Researcher: The target is the ribosomal processing cysteine protease Prp from Bacillota.

Its sequence is: MTSVQFISFAGRLIGFEAWDHTGYAPAGKDIVCAGVSTLVQTTVLGLEKLIGIKVTVNQEKKTGHFYCRIASNTEEEKQVQADFVLHLTYLGLQQIATEYKDYVRVSIKEVEKNEV

The starting minibinder is: SLLEMFREVVERFPPENVLYAMYLFGISLMAQGRGEEAERLVEEFLERFPEYREEAERVRREVRSQ

Here is the predicted structure of the unmutated complex.
């Protein structure tokens, strides 16, 4: 089961962390993994290329680990845009989790500090 | 359903934001082998924003090339 945890600071989404594999099918045939991976990777591109935000990304394919967070010095207007983009990803992942209940789990965690 | 979620996005946001949502959800659906549902997003968008046909077709082509 893949877990995806979105990070919220001061009422706005600022990133997410994902870990584990879906376990739906073997590597190369796992459509649930493909849907999740496409959403999270495209989100990074949207933040970087569409909005123009500096983003910290870490990935370990062996564990299914993926980490993404916007820079803490991001301008207010861009933080609002990032929040919109991250919420779209959250909705898309929630839909996958609804259709594949035992393979994807999505949550939001509030943090006290915006450190990157 | 994803279609119901997309209809909410269509109702609440400017067409440029909805085009991004259509792209994002569309590429995920294509990766899942759910191309008919990806096409349905384009139809829902054009029902609300028919004046954005060229932009929607460009996004549709991008989605299918992924």
């Amino acid at each position: 089961m893949t877990s995806v945890q979105f990070i919220s600071f001061a009422g706005r989404l600022i990133g997410f962390e994902a870990w584990d594999h879906t376990g739906y099918a073997p590597a190369g045939k796992d459509i649930v993994c493909a849907g999740v991976s496409t959403l999270v990777q495209t989100t990074v591109l949207g933040l970087e290329k569409l909005i123009g935000i500096k983003v910290t990304v870490n990935q370990e394919k062996k564990t299914g680990h993926f980490y993404c967070r916007i820079a803490s010095n991001t301008e207010e207007e861009k933080q609002v845009q990032a929040d919109f983009v991250l919420h779209l990803t959250y909705l898309g992942l929630q839909q996958i989790a609804t259709e594949y209940k035992d393979y994807v789990r999505v949550s939001i965690k509030e943090v006290e500090k915006n450190e990157v | 359903s994803l279609l119901e979620m997309f209809r909410e996005v269509v109702e609440r946001f400017p067409p440029e934001n909805v085009l991004y949502a259509m792209y994002l959800f569309g590429i995920s659906l294509m990766a899942q082998g759910r191309g008919e549902e990806a096409e349905r997003l384009v139809e829902e968008f054009l029902e609300r924003f028919p004046e954005y046909r060229e932009e929607a077709e460009r996004v549709r082509r991008e989605v299918r090339s992924q």

Modeller: All structures and binding outcomes here are computed predictions, not assay measurements.

Researcher: What happens with Y20L and A31V, in the binder's second helix?

Modeller: Together they are predicted to destabilize the complex. Binder Tyr20 lies against target Gly46, Leu50, Val85 and Leu88, and binder Ala31 meets target Ala34. The variant cannot be placed reliably. Leucine may cover that hydrophobic patch less well, but either change could be responsible.

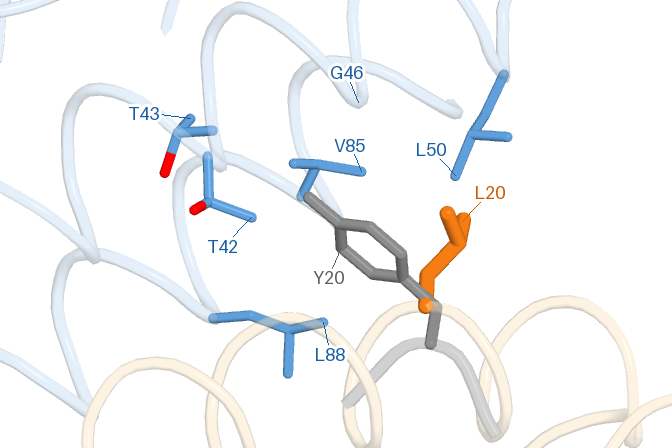
Y20L near target Gly46, Leu50, Val85 and Leu88, with the old side chain gray, the new orange and target residues blue. These views use one predicted model apiece and draw its polar contacts as dashes; the text goes by what most predictions agree on, which may be fewer bonds.

Researcher: And Q32K, near the end of that helix?

Modeller: It is predicted to be deleterious. The glutamine rests against target Gly35. Lysine's placement is uncertain, though its charge may suit this spot less than a neutral amide.

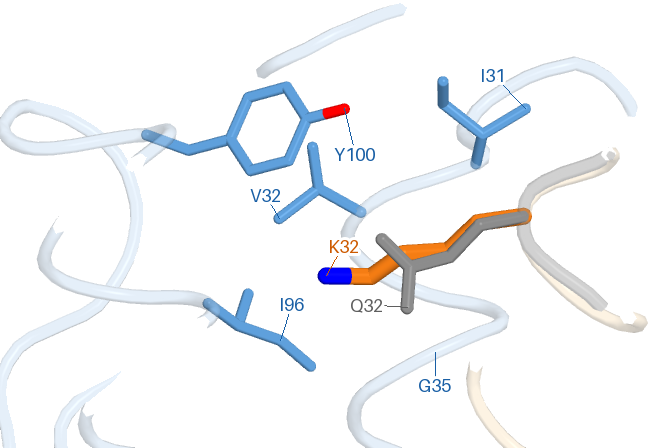
Q32K, laid onto the earlier design's pose, near target Ile31, Gly35 and Ile96.

Researcher: What about I27V, also in the second helix?

Modeller: This is predicted to stabilize the complex greatly, and becomes the working design. The smaller valine keeps isoleucine's contacts with target Thr38 and Thr42. Elsewhere, binder Leu2 trades target Gln95 for Gly92, losing a backbone hydrogen bond, and binder Glu37 no longer sits near the like-charged target Glu99. Trimming the side chain may let the binder settle more comfortably.

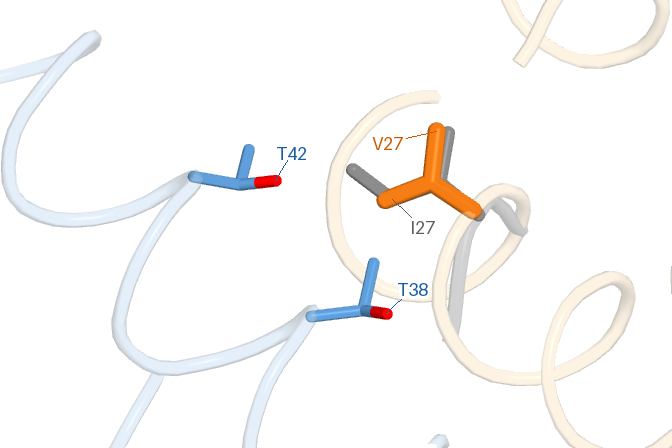
I27V beside target Thr38 and Thr42.

Researcher: How does V9S, in the first helix, fare?

Modeller: It is predicted to be strongly deleterious, leaving no dependable binding geometry. The valine only grazes target Leu88, which hardly explains so large an effect. Perhaps it supports the binder's own fold.

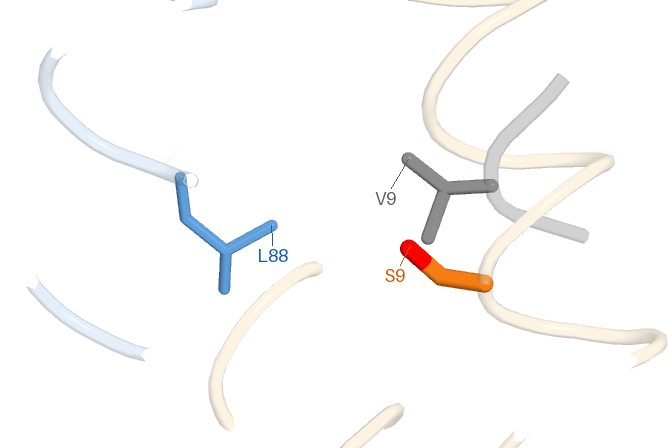
V9S beside target Leu88.

Researcher: And F25S with Q32S, in the second helix?

Modeller: The pair is predicted to destabilize the complex severely. Binder Phe25 covers target Leu88 and Gly92, while binder Gln32 meets target Gly35. Where the serines sit is unclear. Losing the ring plausibly costs hydrophobic packing, but the changes cannot be separated.

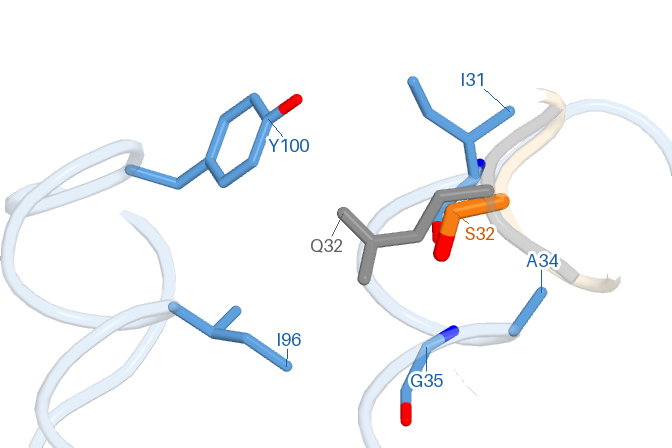
Q32S, laid onto the earlier design's pose, near target Ala34, Gly35 and Ile96.

Researcher: What does Y23V do, in the same helix?

Modeller: It is predicted to be highly deleterious. The tyrosine leans on target Thr42. The variant has no trustworthy placement, but valine may be too short to replace the ring, and it favors helices less.

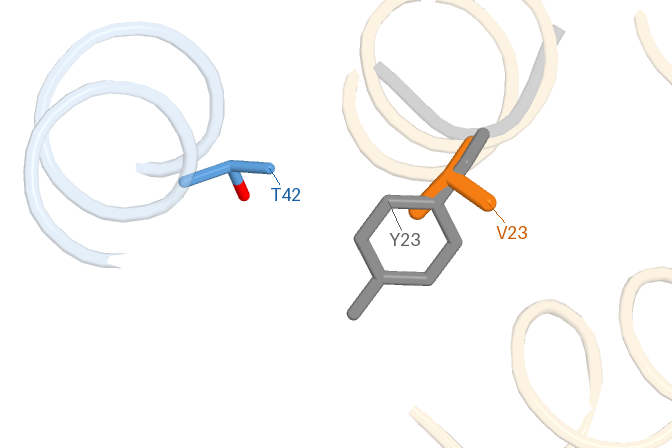
Y23V beside target Thr42.

Researcher: What about Q32I?

Modeller: A large destabilization is predicted, with the binder's position unresolved. Isoleucine, like lysine, substitutes poorly for the glutamine against target Gly35, suggesting that a flexible, uncharged polar side chain suits this site.

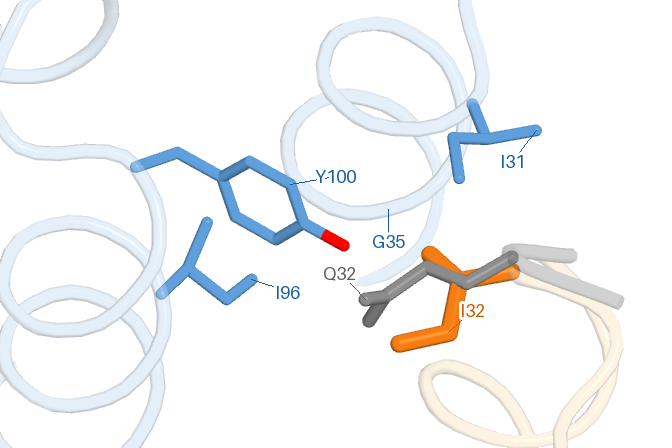
Q32I near target Ile31, Gly35, Ile96 and Tyr100.

Researcher: And L24Y in the second helix, with R34Y in the following loop?

Modeller: This design is predicted to be strongly deleterious. Binder Leu24 nestles among target Leu39, Thr42 and Leu88, and binder Arg34 forms a salt bridge with target Glu99. The new contacts are uncertain. One tyrosine may crowd the leucine's site, while the other lacks arginine's charge.

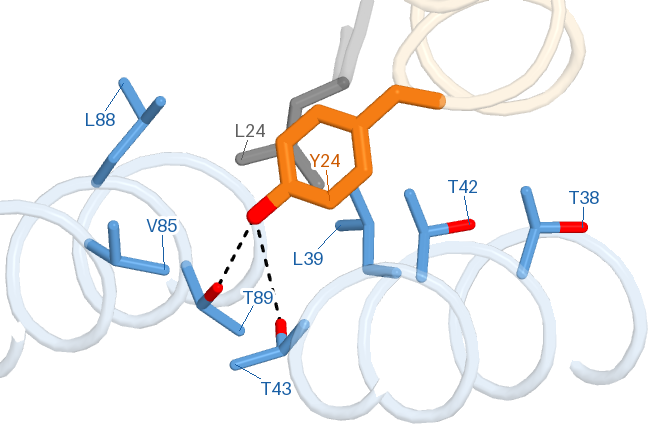
L24Y among target Leu39, Thr42 and Leu88.

Researcher: What does R34M do alone?

Modeller: It is predicted to destabilize the complex. Methionine is long but uncharged, so the salt bridge to target Glu99 disappears and no lasting contact replaces it. That loss probably accounts for the decline.

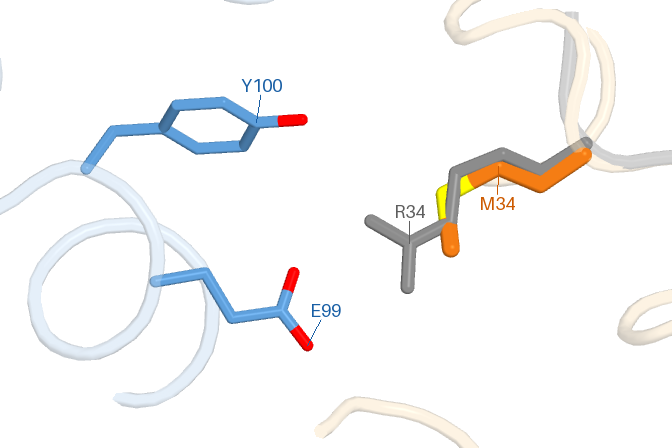
R34M near target Glu99 and Tyr100.

Researcher: How about M5V in the first helix, with Y20W in the second?

Modeller: The combination is predicted to be highly beneficial, and both changes join the working design. Valine keeps methionine's contacts with target Leu91 and Gln95. Tryptophan retains target Leu50 and Val85, gives up Leu88, and reaches Gly46 and Ile51. Binder Leu2 regains target Gln95 and binder Ala31 meets target Thr38, although binder Ser28 loses target Leu39. The larger ring may fill the hydrophobic patch better, but neither change can be credited alone.

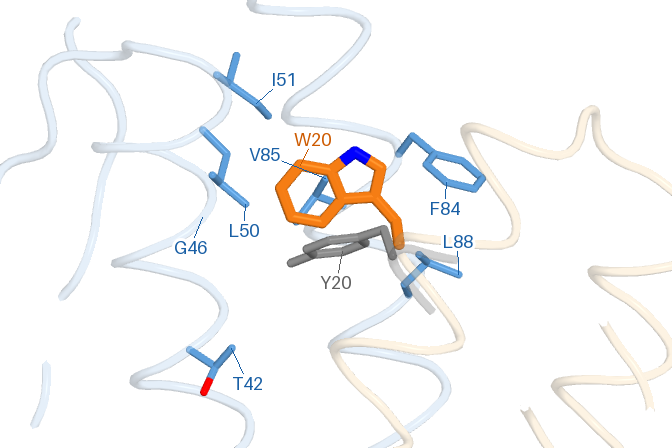
Y20W near target Gly46, Leu50, Ile51 and Val85.

Researcher: And F13Y, in the loop between those helices?

Modeller: It is predicted to stabilize the complex and is carried forward. Both rings lie against target Phe84, so the contacts do not explain the gain. The added hydroxyl might suit a partly exposed position.

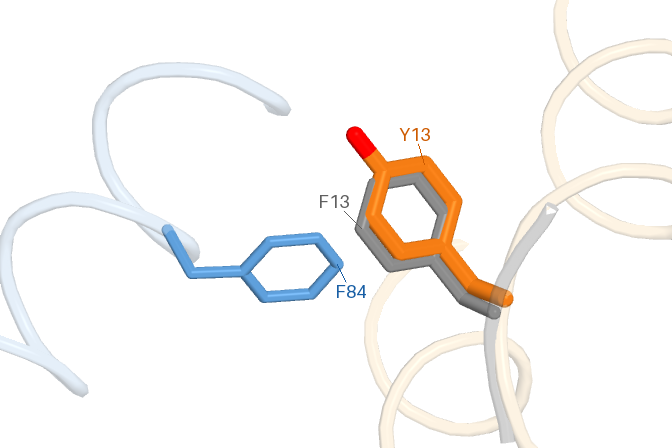
F13Y beside target Phe84.

Researcher: What about N17D with S28M, both in the second helix?

Modeller: They are predicted to be neutral together, so the working design stays. Aspartate keeps asparagine's contact with target Phe84. Methionine exchanges serine's hydrogen bond to the target Gly35 backbone for packing against Gly35, Leu39, Gly92 and Ile96, while binder Leu2 loses target Gly92. Gains and losses may cancel.

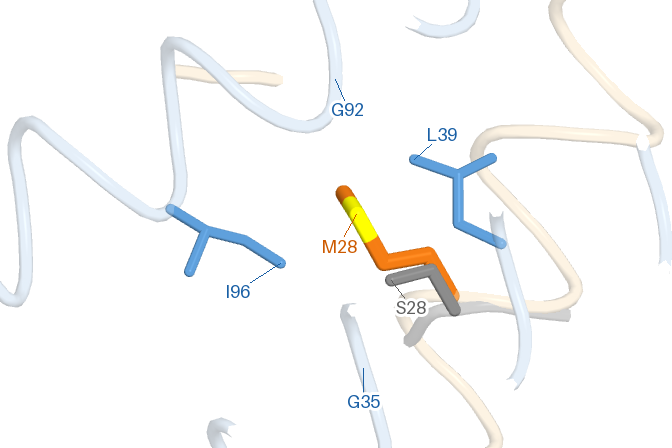
S28M among target Gly35, Leu39, Gly92 and Ile96.

Researcher: And N17T with R34K?

Modeller: These are predicted to destabilize the complex greatly. Yet threonine still touches target Phe84, and lysine still pairs with target Glu99. Among other shifts, binder Trp20, Ala21 and Phe25 lose target Ile51, Leu88 and Gly92, respectively. The second helix may sit less well, through either change.

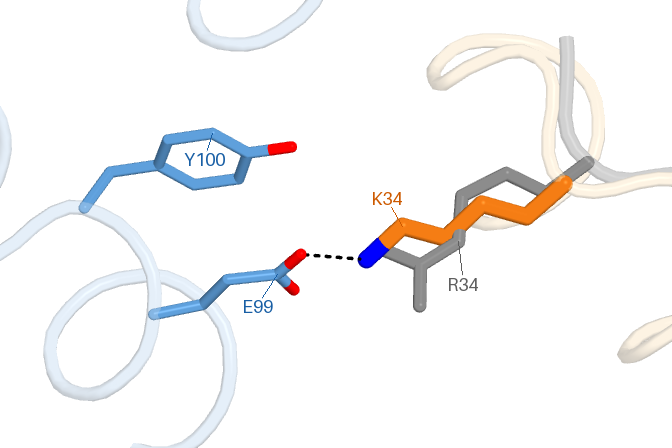
R34K near target Glu99 and Tyr100.

Researcher: How does N17V fare by itself?

Modeller: It is predicted to be strongly deleterious. Contact with target Phe84 persists, while binder Trp20 trades target Ile51 for Thr42 and binder Phe25 loses target Gly92. These shifts need not be the cause. Valine, like threonine, branches next to the backbone, which may fit poorly this early in the helix.

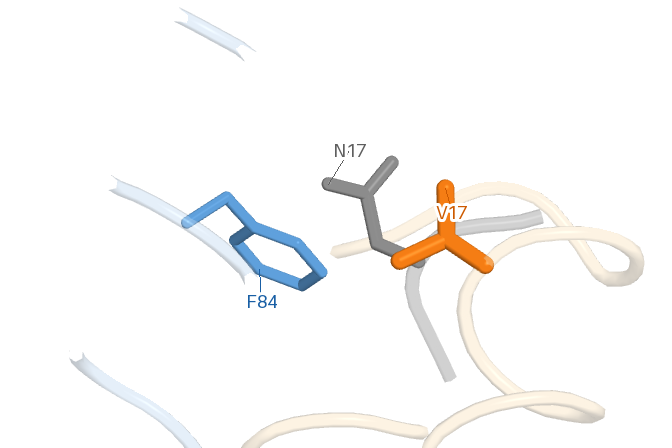
N17V beside target Phe84.

Researcher: What happens with L24A and R34E?

Modeller: The predicted result is a far less stable complex. Alanine only brushes target Leu39 and Thr42 and misses Leu88, while glutamate replaces the salt bridge with a like charge near target Glu99. Binder Val27 also loses target Thr38. Both a cavity and repulsion could contribute.

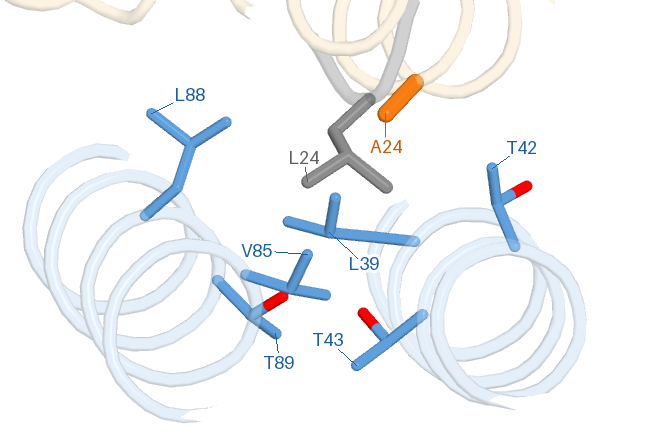
L24A among target Leu39, Thr42 and Leu88.

Researcher: And L24D with R34K?

Modeller: This pair is predicted to be highly deleterious. Aspartate hydrogen-bonds to target Thr42 and touches Leu88 but loses Leu39, while lysine preserves the salt bridge. Burying a carboxylate probably costs more than the hydrogen bond returns, though lysine may share the blame.

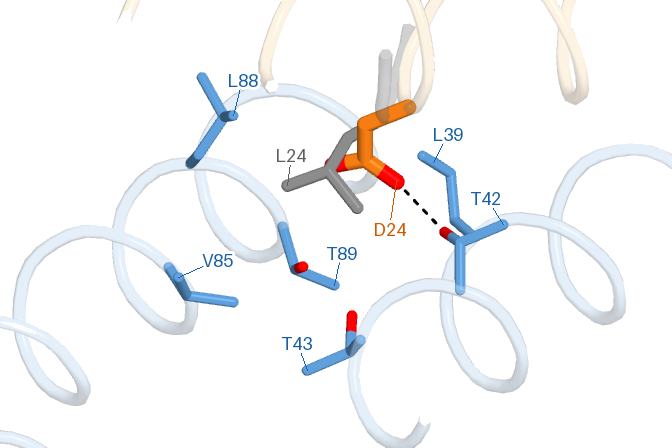
L24D among target Leu39, Thr42 and Leu88.

Researcher: What about N17Q?

Modeller: It is predicted to be neutral and is not kept. Glutamine still meets target Phe84, and binder Val9 gains contact with target Leu88. Binder Trp20 and Phe25 shift just as with N17V, so valine's branching or lack of polarity seems a likelier explanation for that design's decline.

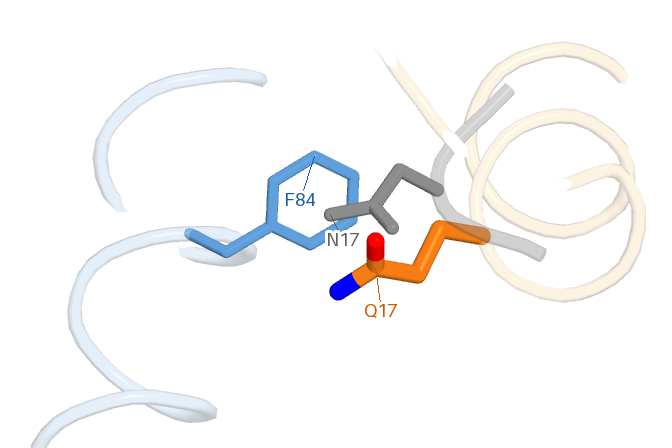
N17Q beside target Phe84.

Researcher: Which design ranks highest overall?

Modeller: The one carrying M5V, F13Y, Y20W and I27V. It is predicted to form a far more stable complex than the start, with a confidently modelled interface.

Its sequence is: SLLEVFREVVERYPPENVLWAMYLFGVSLMAQGRGEEAERLVEEFLERFPEYREEAERVRREVRSQ

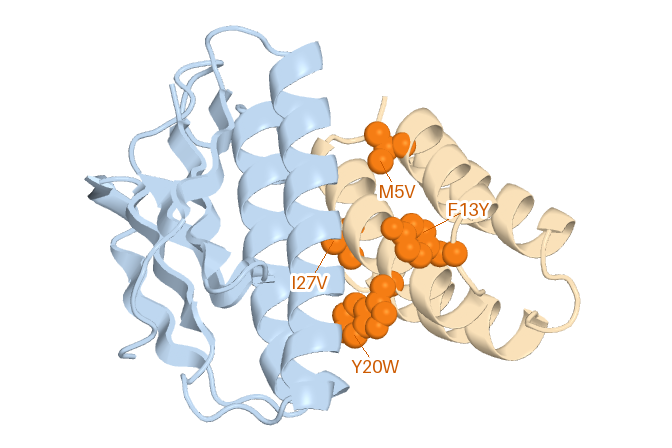
The final complex, with the target pale blue, the binder pale orange and side chains that differ from the start as orange spheres.

Researcher: What does this target want from a binder?

Modeller: The predictions favor a largely hydrophobic face on the binder's second helix: Leu24 against target Leu39, Thr42 and Leu88, aromatic rings at 20, 23 and 25, and a compact valine at 27. Tryptophan at 20 is favored together with valine at 5. Around these, they favor binder Val9, binder Tyr13 against target Phe84, asparagine or glutamine at binder position 17, binder Gln32 against target Gly35, and binder Arg34 paired with target Glu99.

On the binder, they disfavor serine at 9, branching near the backbone at 17, valine at 23, lysine or isoleucine at 32, and losing the positive charge at 34. Replacing Leu24 or Phe25 also looks unfavorable, though that evidence comes only from paired changes.